Biochemist: Which surface of the target does the binder cover? We start with a MIP18 family-like domain-containing protein and an antibody Fv.

Target: MSSLEDNIVKAIQKVYDPEIPVNIYELGLIYDIKIKDDGDVDIDMTLTSPFCPVAGTLPKEVAARVSEVEGVKKANVELVFEPAWSIDLMSDEAKLELNMTDNFSV

Starting Fv: VH: QVQLVQSGAEVKKPGASVKVSCKAFGYTFTSHSIHWVRQAPGQGLEWVGWIYPEYGITNYAQKFQGRVTMTRDTSISTAYMELSRLRSDDTAVYYCARNLPGYPASAIWGQGTMVTVSS VL: DIQMTQSPSSVSASVGDRVTIACRASESVDTYFNWYQQRPGKAPQLLIYAASNLHSGVPSRFSGSGSGTDFTLTINSLQPEDFATYYCQQSLGVHWTFGGGTKLEIK

Predicted structure:
Amino acid sequence: MSSLEDNIVKAIQKVYDPEIPVNIYELGLIYDIKIKDDGDVDIDMTLTSPFCPVAGTLPKEVAARVSEVEGVKKANVELVFEPAWSIDLMSDEAKLELNMTDNFSV
Amino acid sequence: QVQLVQSGAEVKKPGASVKVSCKAFGYTFTSHSIHWVRQAPGQGLEWVGWIYPEYGITNYAQKFQGRVTMTRDTSISTAYMELSRLRSDDTAVYYCARNLPGYPASAIWGQGTMVTVSS
Amino acid sequence: DIQMTQSPSSVSASVGDRVTIACRASESVDTYFNWYQQRPGKAPQLLIYAASNLHSGVPSRFSGSGSGTDFTLTINSLQPEDFATYYCQQSLGVHWTFGGGTKLEIK
């Protein structure tokens, strides 16, 4: 991971979901990070539900924090809902931190 | 109107368990975390843990690990907190609370459930 | 866990006074920080969220400021109904913590 990419991820890790209080990177809400040659950064992200009340605010917070990273010219954040988010997308570290009581067989 | 209604007061002996209920009204129960906070007589607020009802995801304050279990029944929009191996210093009012929409701050509080642990 | 140190533990003030309550986090909580008011015998009530935003119905004489580790609640022109205990609280991450409380006594 480049120094710039690492700093972008660190900025994203400061953003928390208000209902599942894990940072959104560890929660698995970031689907893609593209760093362009001109310093623009395109981020595809999702929400824990398409009905989430933060649909209008969380992407703006991500864009604002990533735009503050040295070397980033502009951050563009797009909400995507395919694939749908599921608890399986959480990092192993986040899963160990939380108690997951409603497991099911696949 | 959004409301949380808790079960009634309990008197327990040391070593027993207690299960407090918190029934939600006026919103989509599965979409919002429920936090549990307790307050011993004359003392401050102490966070116990939370549950996200959609998936039953929980986390507990380290002090309560191994003694507390938070569950829910989504068919009746009810969250539960069970505390086992009770001791006299577990005597407290136990509150459930729900966050503001879109921000982690406890905006809606239940009326509280007094749990008294005495021999 | 992030510890919240609240000061003073109690304060006596007169109606009309300006009162300031401080809260310090043991590590940065950014603006994941809230204030609650609790009147005797009642459940706590949210007063200020995200360090500086007044919750619905809270009078404008209340204000909050700060970010990171140092936070302040100010009550301008203290009123008799402001007699209560005030708690700060961090809501960053998976574990929440409250300050020890400040009991405001009106004299």

Structural biologist: Mostly loops. Numbering each chain sequentially, with no antibody scheme, the heavy chain gathers around target Pro18 to Pro21 and extends to target Trp85, Ile87 and Glu97 to Asp102. The light chain meets target Tyr16, Pro21, Arg65 and Glu97. All the structures and binding effects we discuss are computed, and none is measured in a laboratory.

Biochemist: The first candidate is heavy-chain W50R+G102F with light-chain D30A. How does it fare?

Structural biologist: It is predicted to be harmful. Heavy-chain Trp50 lies against target Ile20, Pro21 and Leu98, a hydrophobic patch that probably suits arginine poorly. Alanine also removes the salt bridge from light-chain Asp30 to target Arg65, and phenylalanine adds bulk at heavy-chain Gly102. The candidate has no reliable pose, so these are inferences. The start remains our working design.

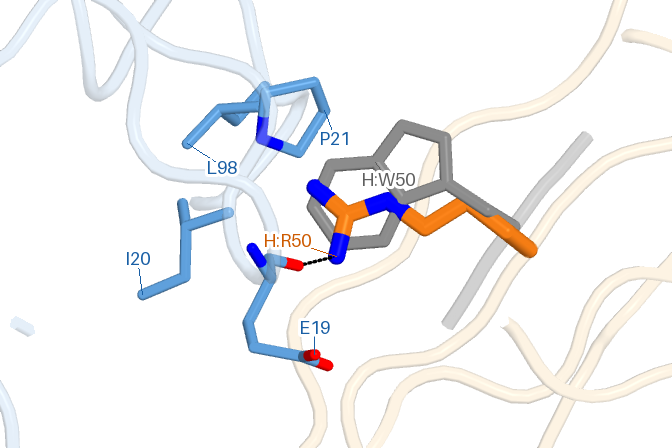
Heavy-chain W50R, with the old side chain gray, the new one orange, and target Glu19, Ile20, Pro21 and Leu98 blue. Throughout, dashed lines are the polar contacts of just the one model drawn; the description keeps to bonds found in a majority of the models.

Biochemist: What about heavy-chain N99Y with light-chain D30G?

Structural biologist: That pair is also predicted to be harmful, and is dropped. Heavy-chain Asn99 hydrogen-bonds to the backbone of target Pro18, where a tyrosine ring may not fit, and glycine cannot form the salt bridge to target Arg65. The new contacts are uncertain, and either mutation could be responsible.

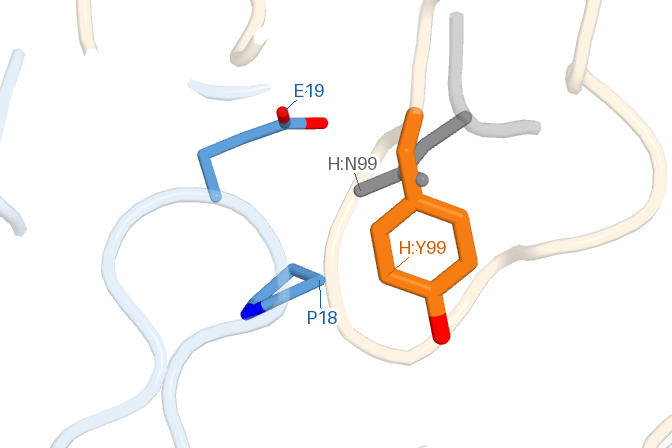
Heavy-chain N99Y, laid onto the earlier design's pose, beside target Pro18 and Glu19.

Biochemist: And heavy-chain G56N+P104M with light-chain Y32W?

Structural biologist: Harmful, by the prediction, so we keep the start. There, the heavy-chain Gly56 backbone bonds to target Thr101, and heavy-chain Pro104 rests on target Pro18. Light-chain Tyr32 lies against target Tyr16 and hydrogen-bonds to its backbone. Every replacement is larger and might disturb these close fits, though the candidate cannot be placed with confidence.

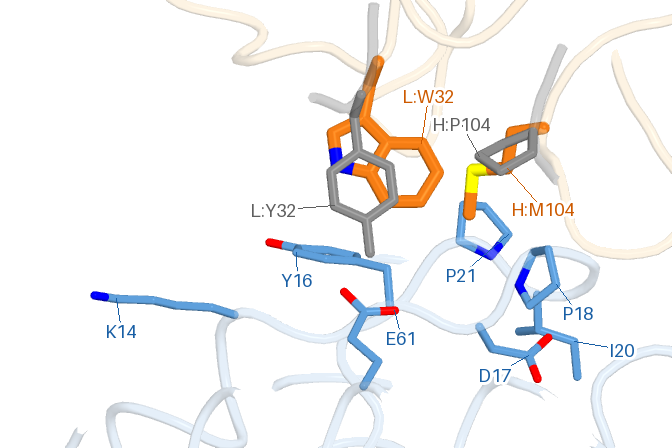
Heavy-chain P104M and light-chain Y32W near target Lys14, Tyr16, Pro18 and Glu61.

Biochemist: What does heavy-chain S31D+H32Y do?

Structural biologist: It is predicted to be helpful and becomes the working design. Both old residues only graze target Glu19. Heavy-chain Asp31 stays peripheral, but the larger ring of heavy-chain Tyr32 settles against target Glu19 and Pro53. The Glu19 side chain gains hydrogen bonds from heavy-chain Ser33 and Asn99, while Ser33 loses its bond to the Glu19 backbone and heavy-chain Gly56 its bond to target Thr101. A better enclosed glutamate may explain the gain.

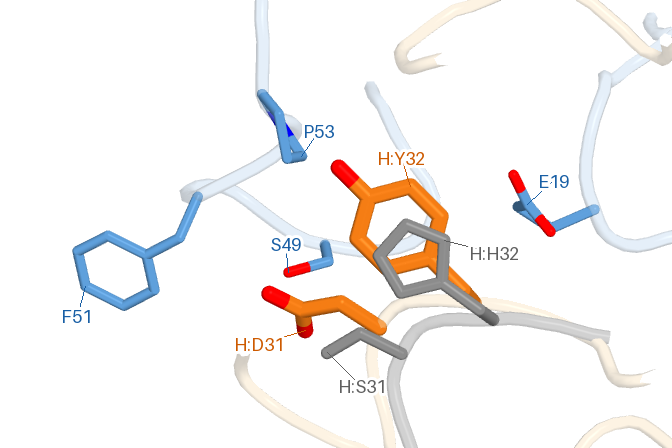
Heavy-chain S31D+H32Y with target Glu19, Ser49, Phe51 and Pro53.

Biochemist: How about heavy-chain D31S+Y32H+P101S?

Structural biologist: It is predicted to be harmless, making no real difference, so the working design stands. Heavy-chain Tyr32 and Pro101 both lean on target Pro53, which their replacements only brush, while heavy-chain Ser33 regains its bond to the target Glu19 backbone. The contacts do not clearly explain why undoing the previous pair costs nothing here, but that tyrosine seems not to be essential.

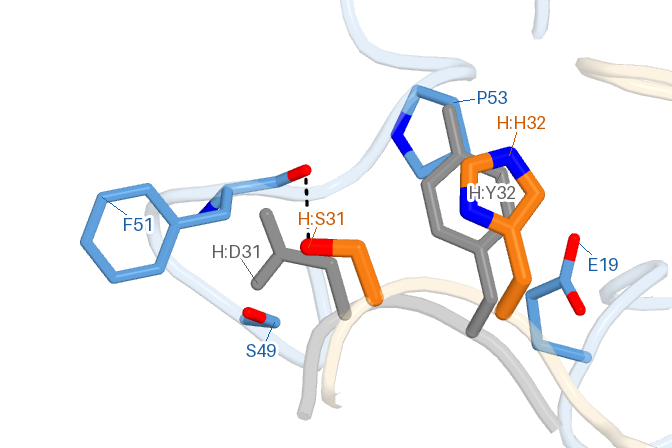
Heavy-chain D31S+Y32H with target Glu19, Ser49, Phe51 and Pro53.

Biochemist: What comes of heavy-chain Y55L+G102Y?

Structural biologist: The pair is predicted to be severely harmful and is discarded. Heavy-chain Tyr55 sits against target Trp85 and Ile87, and leucine may be a poor substitute for its flat ring. Heavy-chain Gly102 passes close to target Pro18 and Thr57, perhaps leaving no room for tyrosine. No dependable pose emerges to test either idea.

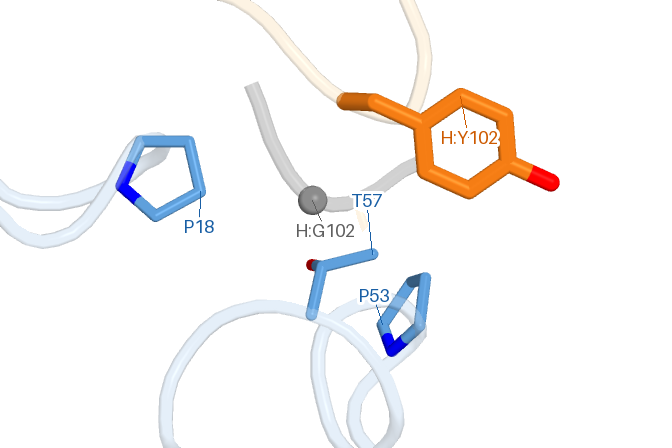
Heavy-chain G102Y near target Pro18, Pro53 and Thr57.

Biochemist: And heavy-chain N99M with light-chain G93W+V94Y?

Structural biologist: This too is predicted to be very harmful, and we leave it. Methionine cannot reproduce the hydrogen bonds from heavy-chain Asn99 to target Glu19 and the Pro18 backbone. Light-chain Gly93 skims target Tyr16 and Pro21, while light-chain Val94 nestles against target Pro21, Glu97 and Leu98. Large rings could crowd that space, although their placement is unresolved.

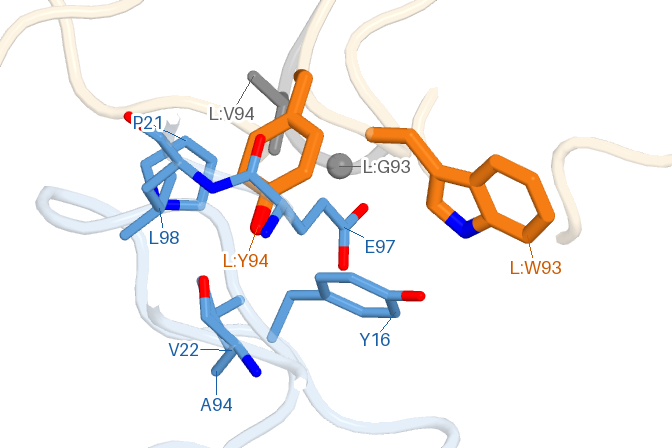
Light-chain G93W+V94Y, laid onto the earlier design's pose, with target Tyr16, Pro21, Glu97 and Leu98.

Biochemist: What happens with light-chain H55A+L92G+V94P?

Structural biologist: A strongly harmful effect is predicted, so the working design is unchanged. Glycine removes the light-chain Leu92 side chain that covers target Tyr16, a plausible cost. Light-chain His55 has no persistent contact, and light-chain Val94 meets target Pro21, Glu97 and Leu98. With simultaneous changes and no trustworthy pose, none can be singled out.

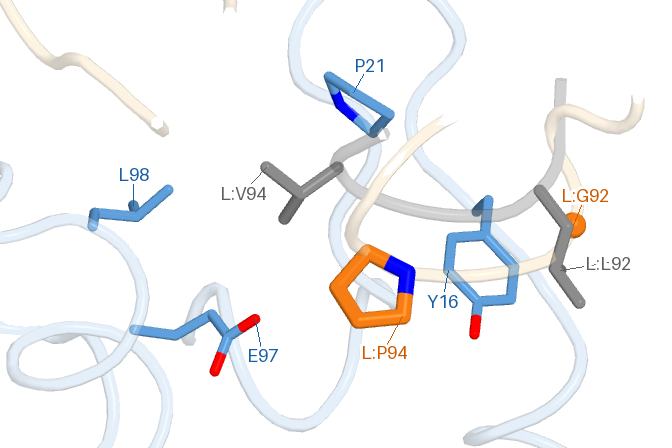
Light-chain L92G+V94P beside target Tyr16, Pro21, Glu97 and Leu98.

Biochemist: How does heavy-chain S33G+G102T compare?

Structural biologist: It is predicted to be harmful and is not kept. Heavy-chain Ser33 holds target Glu19 through both backbone and hydroxyl, and glycine lacks the hydroxyl. Branched threonine might also strain the loop at heavy-chain Gly102, near target Pro18. The resulting arrangement is uncertain.

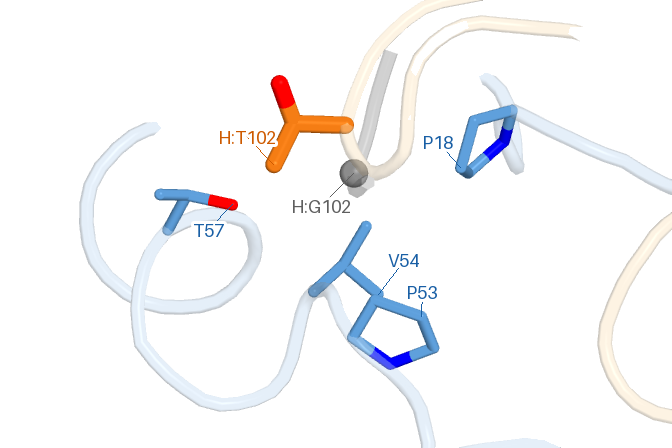
Heavy-chain G102T with target Pro18, Pro53, Val54 and Thr57.

Biochemist: What about heavy-chain Y55Q with light-chain L92V?

Structural biologist: Severely harmful, according to the prediction, so neither stays. Polar glutamine replaces the ring against target Trp85 and Ile87, and valine shortens the side chain reaching target Tyr16. Lost hydrophobic contact is a reasonable inference, though there is no reliable pose to confirm it.

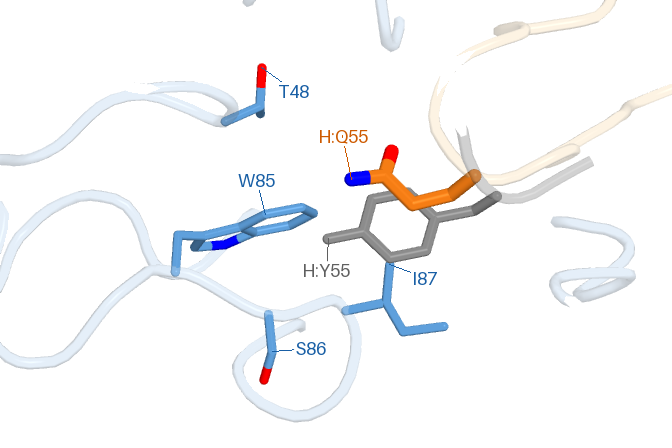
Heavy-chain Y55Q near target Thr48, Trp85, Ser86 and Ile87.

Biochemist: And heavy-chain Y103E with light-chain V94P+H95R?

Structural biologist: This candidate is predicted to be helpful, and all three mutations carry forward. Light-chain Pro94 keeps valine's contact with target Glu97 but gives up Pro21 and Leu98. Like their predecessors, heavy-chain Glu103 only brushes target Pro18 and light-chain Arg95 makes no lasting contact.

Elsewhere, light-chain Tyr32 gains a hydrogen bond to the target Lys14 backbone, and heavy-chain Asn59 meets target Leu98. Heavy-chain Ser33 shifts a bond from the side chain of target Glu19 to its backbone, and heavy-chain Ile57 leaves target Ile87. The benefit may be indirect, and the proline is evidently tolerated in this company.

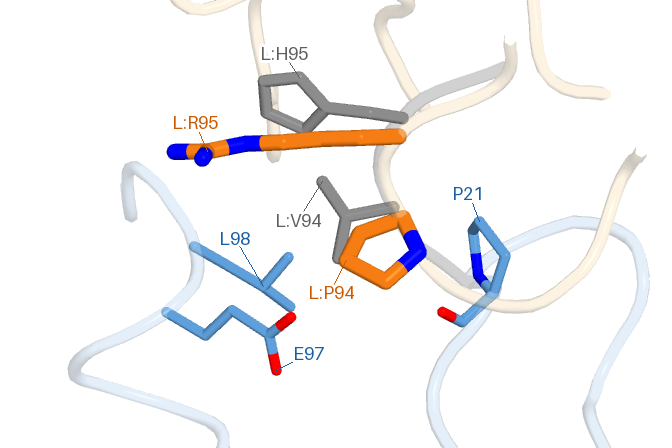
Light-chain V94P+H95R with target Pro21, Glu97 and Leu98.

Biochemist: What does heavy-chain T58H with light-chain G93L give?

Structural biologist: It is predicted to be very harmful, and is set aside. Heavy-chain Thr58 pairs backbone to backbone with target Asn99 and also bonds to it through its side chain. Histidine may be too bulky for that close approach, or leucine may crowd target Tyr16 and Pro21. The new geometry is too uncertain to tell.

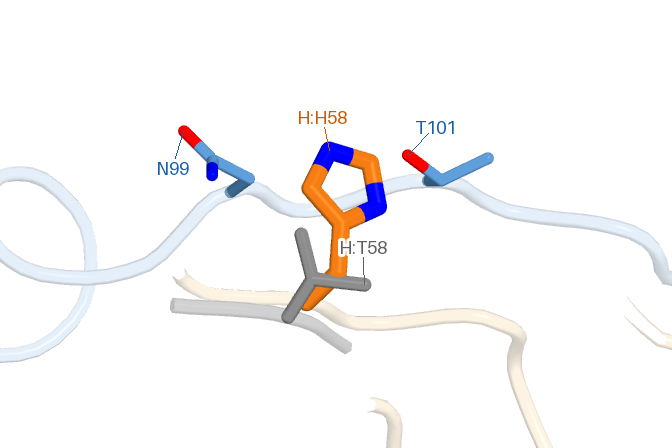
Heavy-chain T58H, laid onto the earlier design's pose, beside target Asn99 and Thr101.

Biochemist: How about heavy-chain D31M with light-chain Y32D+G93W?

Structural biologist: The predicted effect is strongly harmful, so the working design holds. Light-chain Tyr32 now covers target Tyr16 and hydrogen-bonds to target Glu61 and the Lys14 and Tyr16 backbones. Aspartate is much shorter and might repel Glu61. Tryptophan again adds bulk at light-chain Gly93, while heavy-chain Asp31 has only marginal contacts to lose. Without a credible pose, the cause stays open.

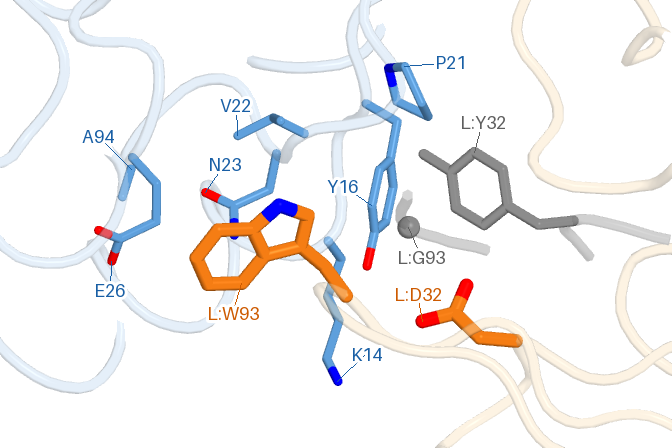
Light-chain Y32D+G93W near target Lys14, Tyr16, Pro21 and Asn23.

Biochemist: And heavy-chain E54L with light-chain W96F?

Structural biologist: Together they are predicted to be helpful, and both join the working design. Light-chain Trp96 hardly meets target Pro21, whereas phenylalanine rests against it, suggesting that the smaller ring fits the proline better. Heavy-chain position 54 has no stable contact before or after, but an indirect contribution remains possible.

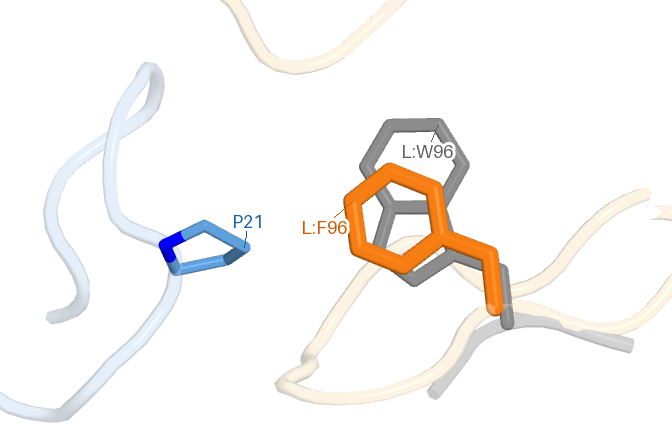
Light-chain W96F beside target Pro21.

Biochemist: What comes of heavy-chain T58S+P101E?

Structural biologist: The pair is predicted to be helpful and is kept. Heavy-chain Ser58 preserves the backbone pairing with target Asn99, and its backbone now bonds to that side chain in place of threonine's hydroxyl. Heavy-chain Glu101 lies against target Pro53, probably through its methylene groups, where the proline has by now only a glancing contact. Heavy-chain Tyr55 also gains a hydrogen bond to the target Thr48 backbone. Neither mutation can be credited alone.

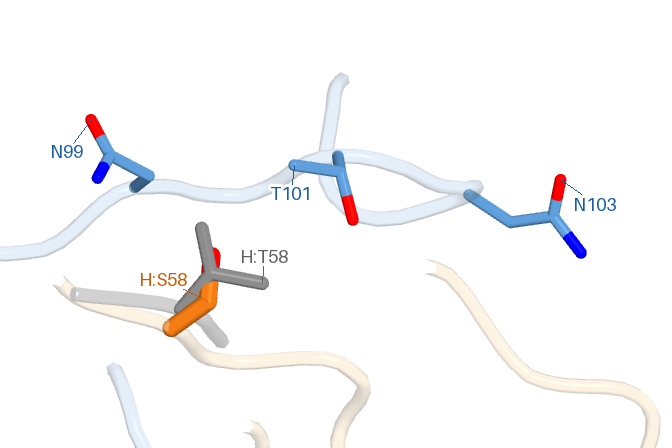
Heavy-chain T58S with target Asn99, Thr101 and Asn103.

Biochemist: Which design is best overall?

Structural biologist: This one, which is predicted to be far better than the start and has a confidently modelled interface. It carries heavy-chain S31D+H32Y+E54L+T58S+P101E+Y103E and light-chain V94P+H95R+W96F.

Final Fv: VH: QVQLVQSGAEVKKPGASVKVSCKAFGYTFTDYSIHWVRQAPGQGLEWVGWIYPLYGISNYAQKFQGRVTMTRDTSISTAYMELSRLRSDDTAVYYCARNLEGEPASAIWGQGTMVTVSS VL: DIQMTQSPSSVSASVGDRVTIACRASESVDTYFNWYQQRPGKAPQLLIYAASNLHSGVPSRFSGSGSGTDFTLTINSLQPEDFATYYCQQSLGPRFTFGGGTKLEIK

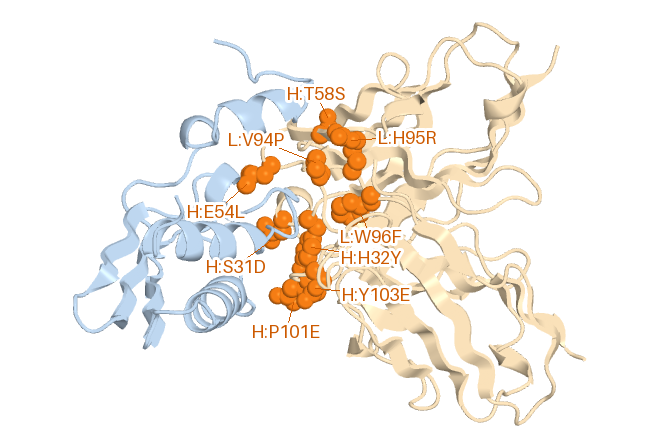
The final complex, with the target pale blue, the binder pale orange, and side chains that differ from the start as orange spheres.

Biochemist: So what does this target want from a binder?

Structural biologist: The predictions favor compact hydrogen-bonding residues, heavy-chain Ser33 and Asn99, at target Pro18 and Glu19. Around them they favor aromatic rings over target Glu19 to Pro21, from heavy-chain Trp50 and Tyr52 and light-chain Phe96. On the flanks, they favor heavy-chain Tyr55 against target Trp85 and Ile87, a small residue at heavy-chain 58 pairing with target Asn99, light-chain Tyr32 and Leu92 over target Tyr16, and an acid at light-chain 30 facing target Arg65.

They disfavor candidates that strip those side chains or enlarge heavy-chain Gly102 or light-chain Gly93, though every mutation comes with others, so each individual preference is an inference. The predicted gains come from adjusting neighboring positions while leaving those anchors in place.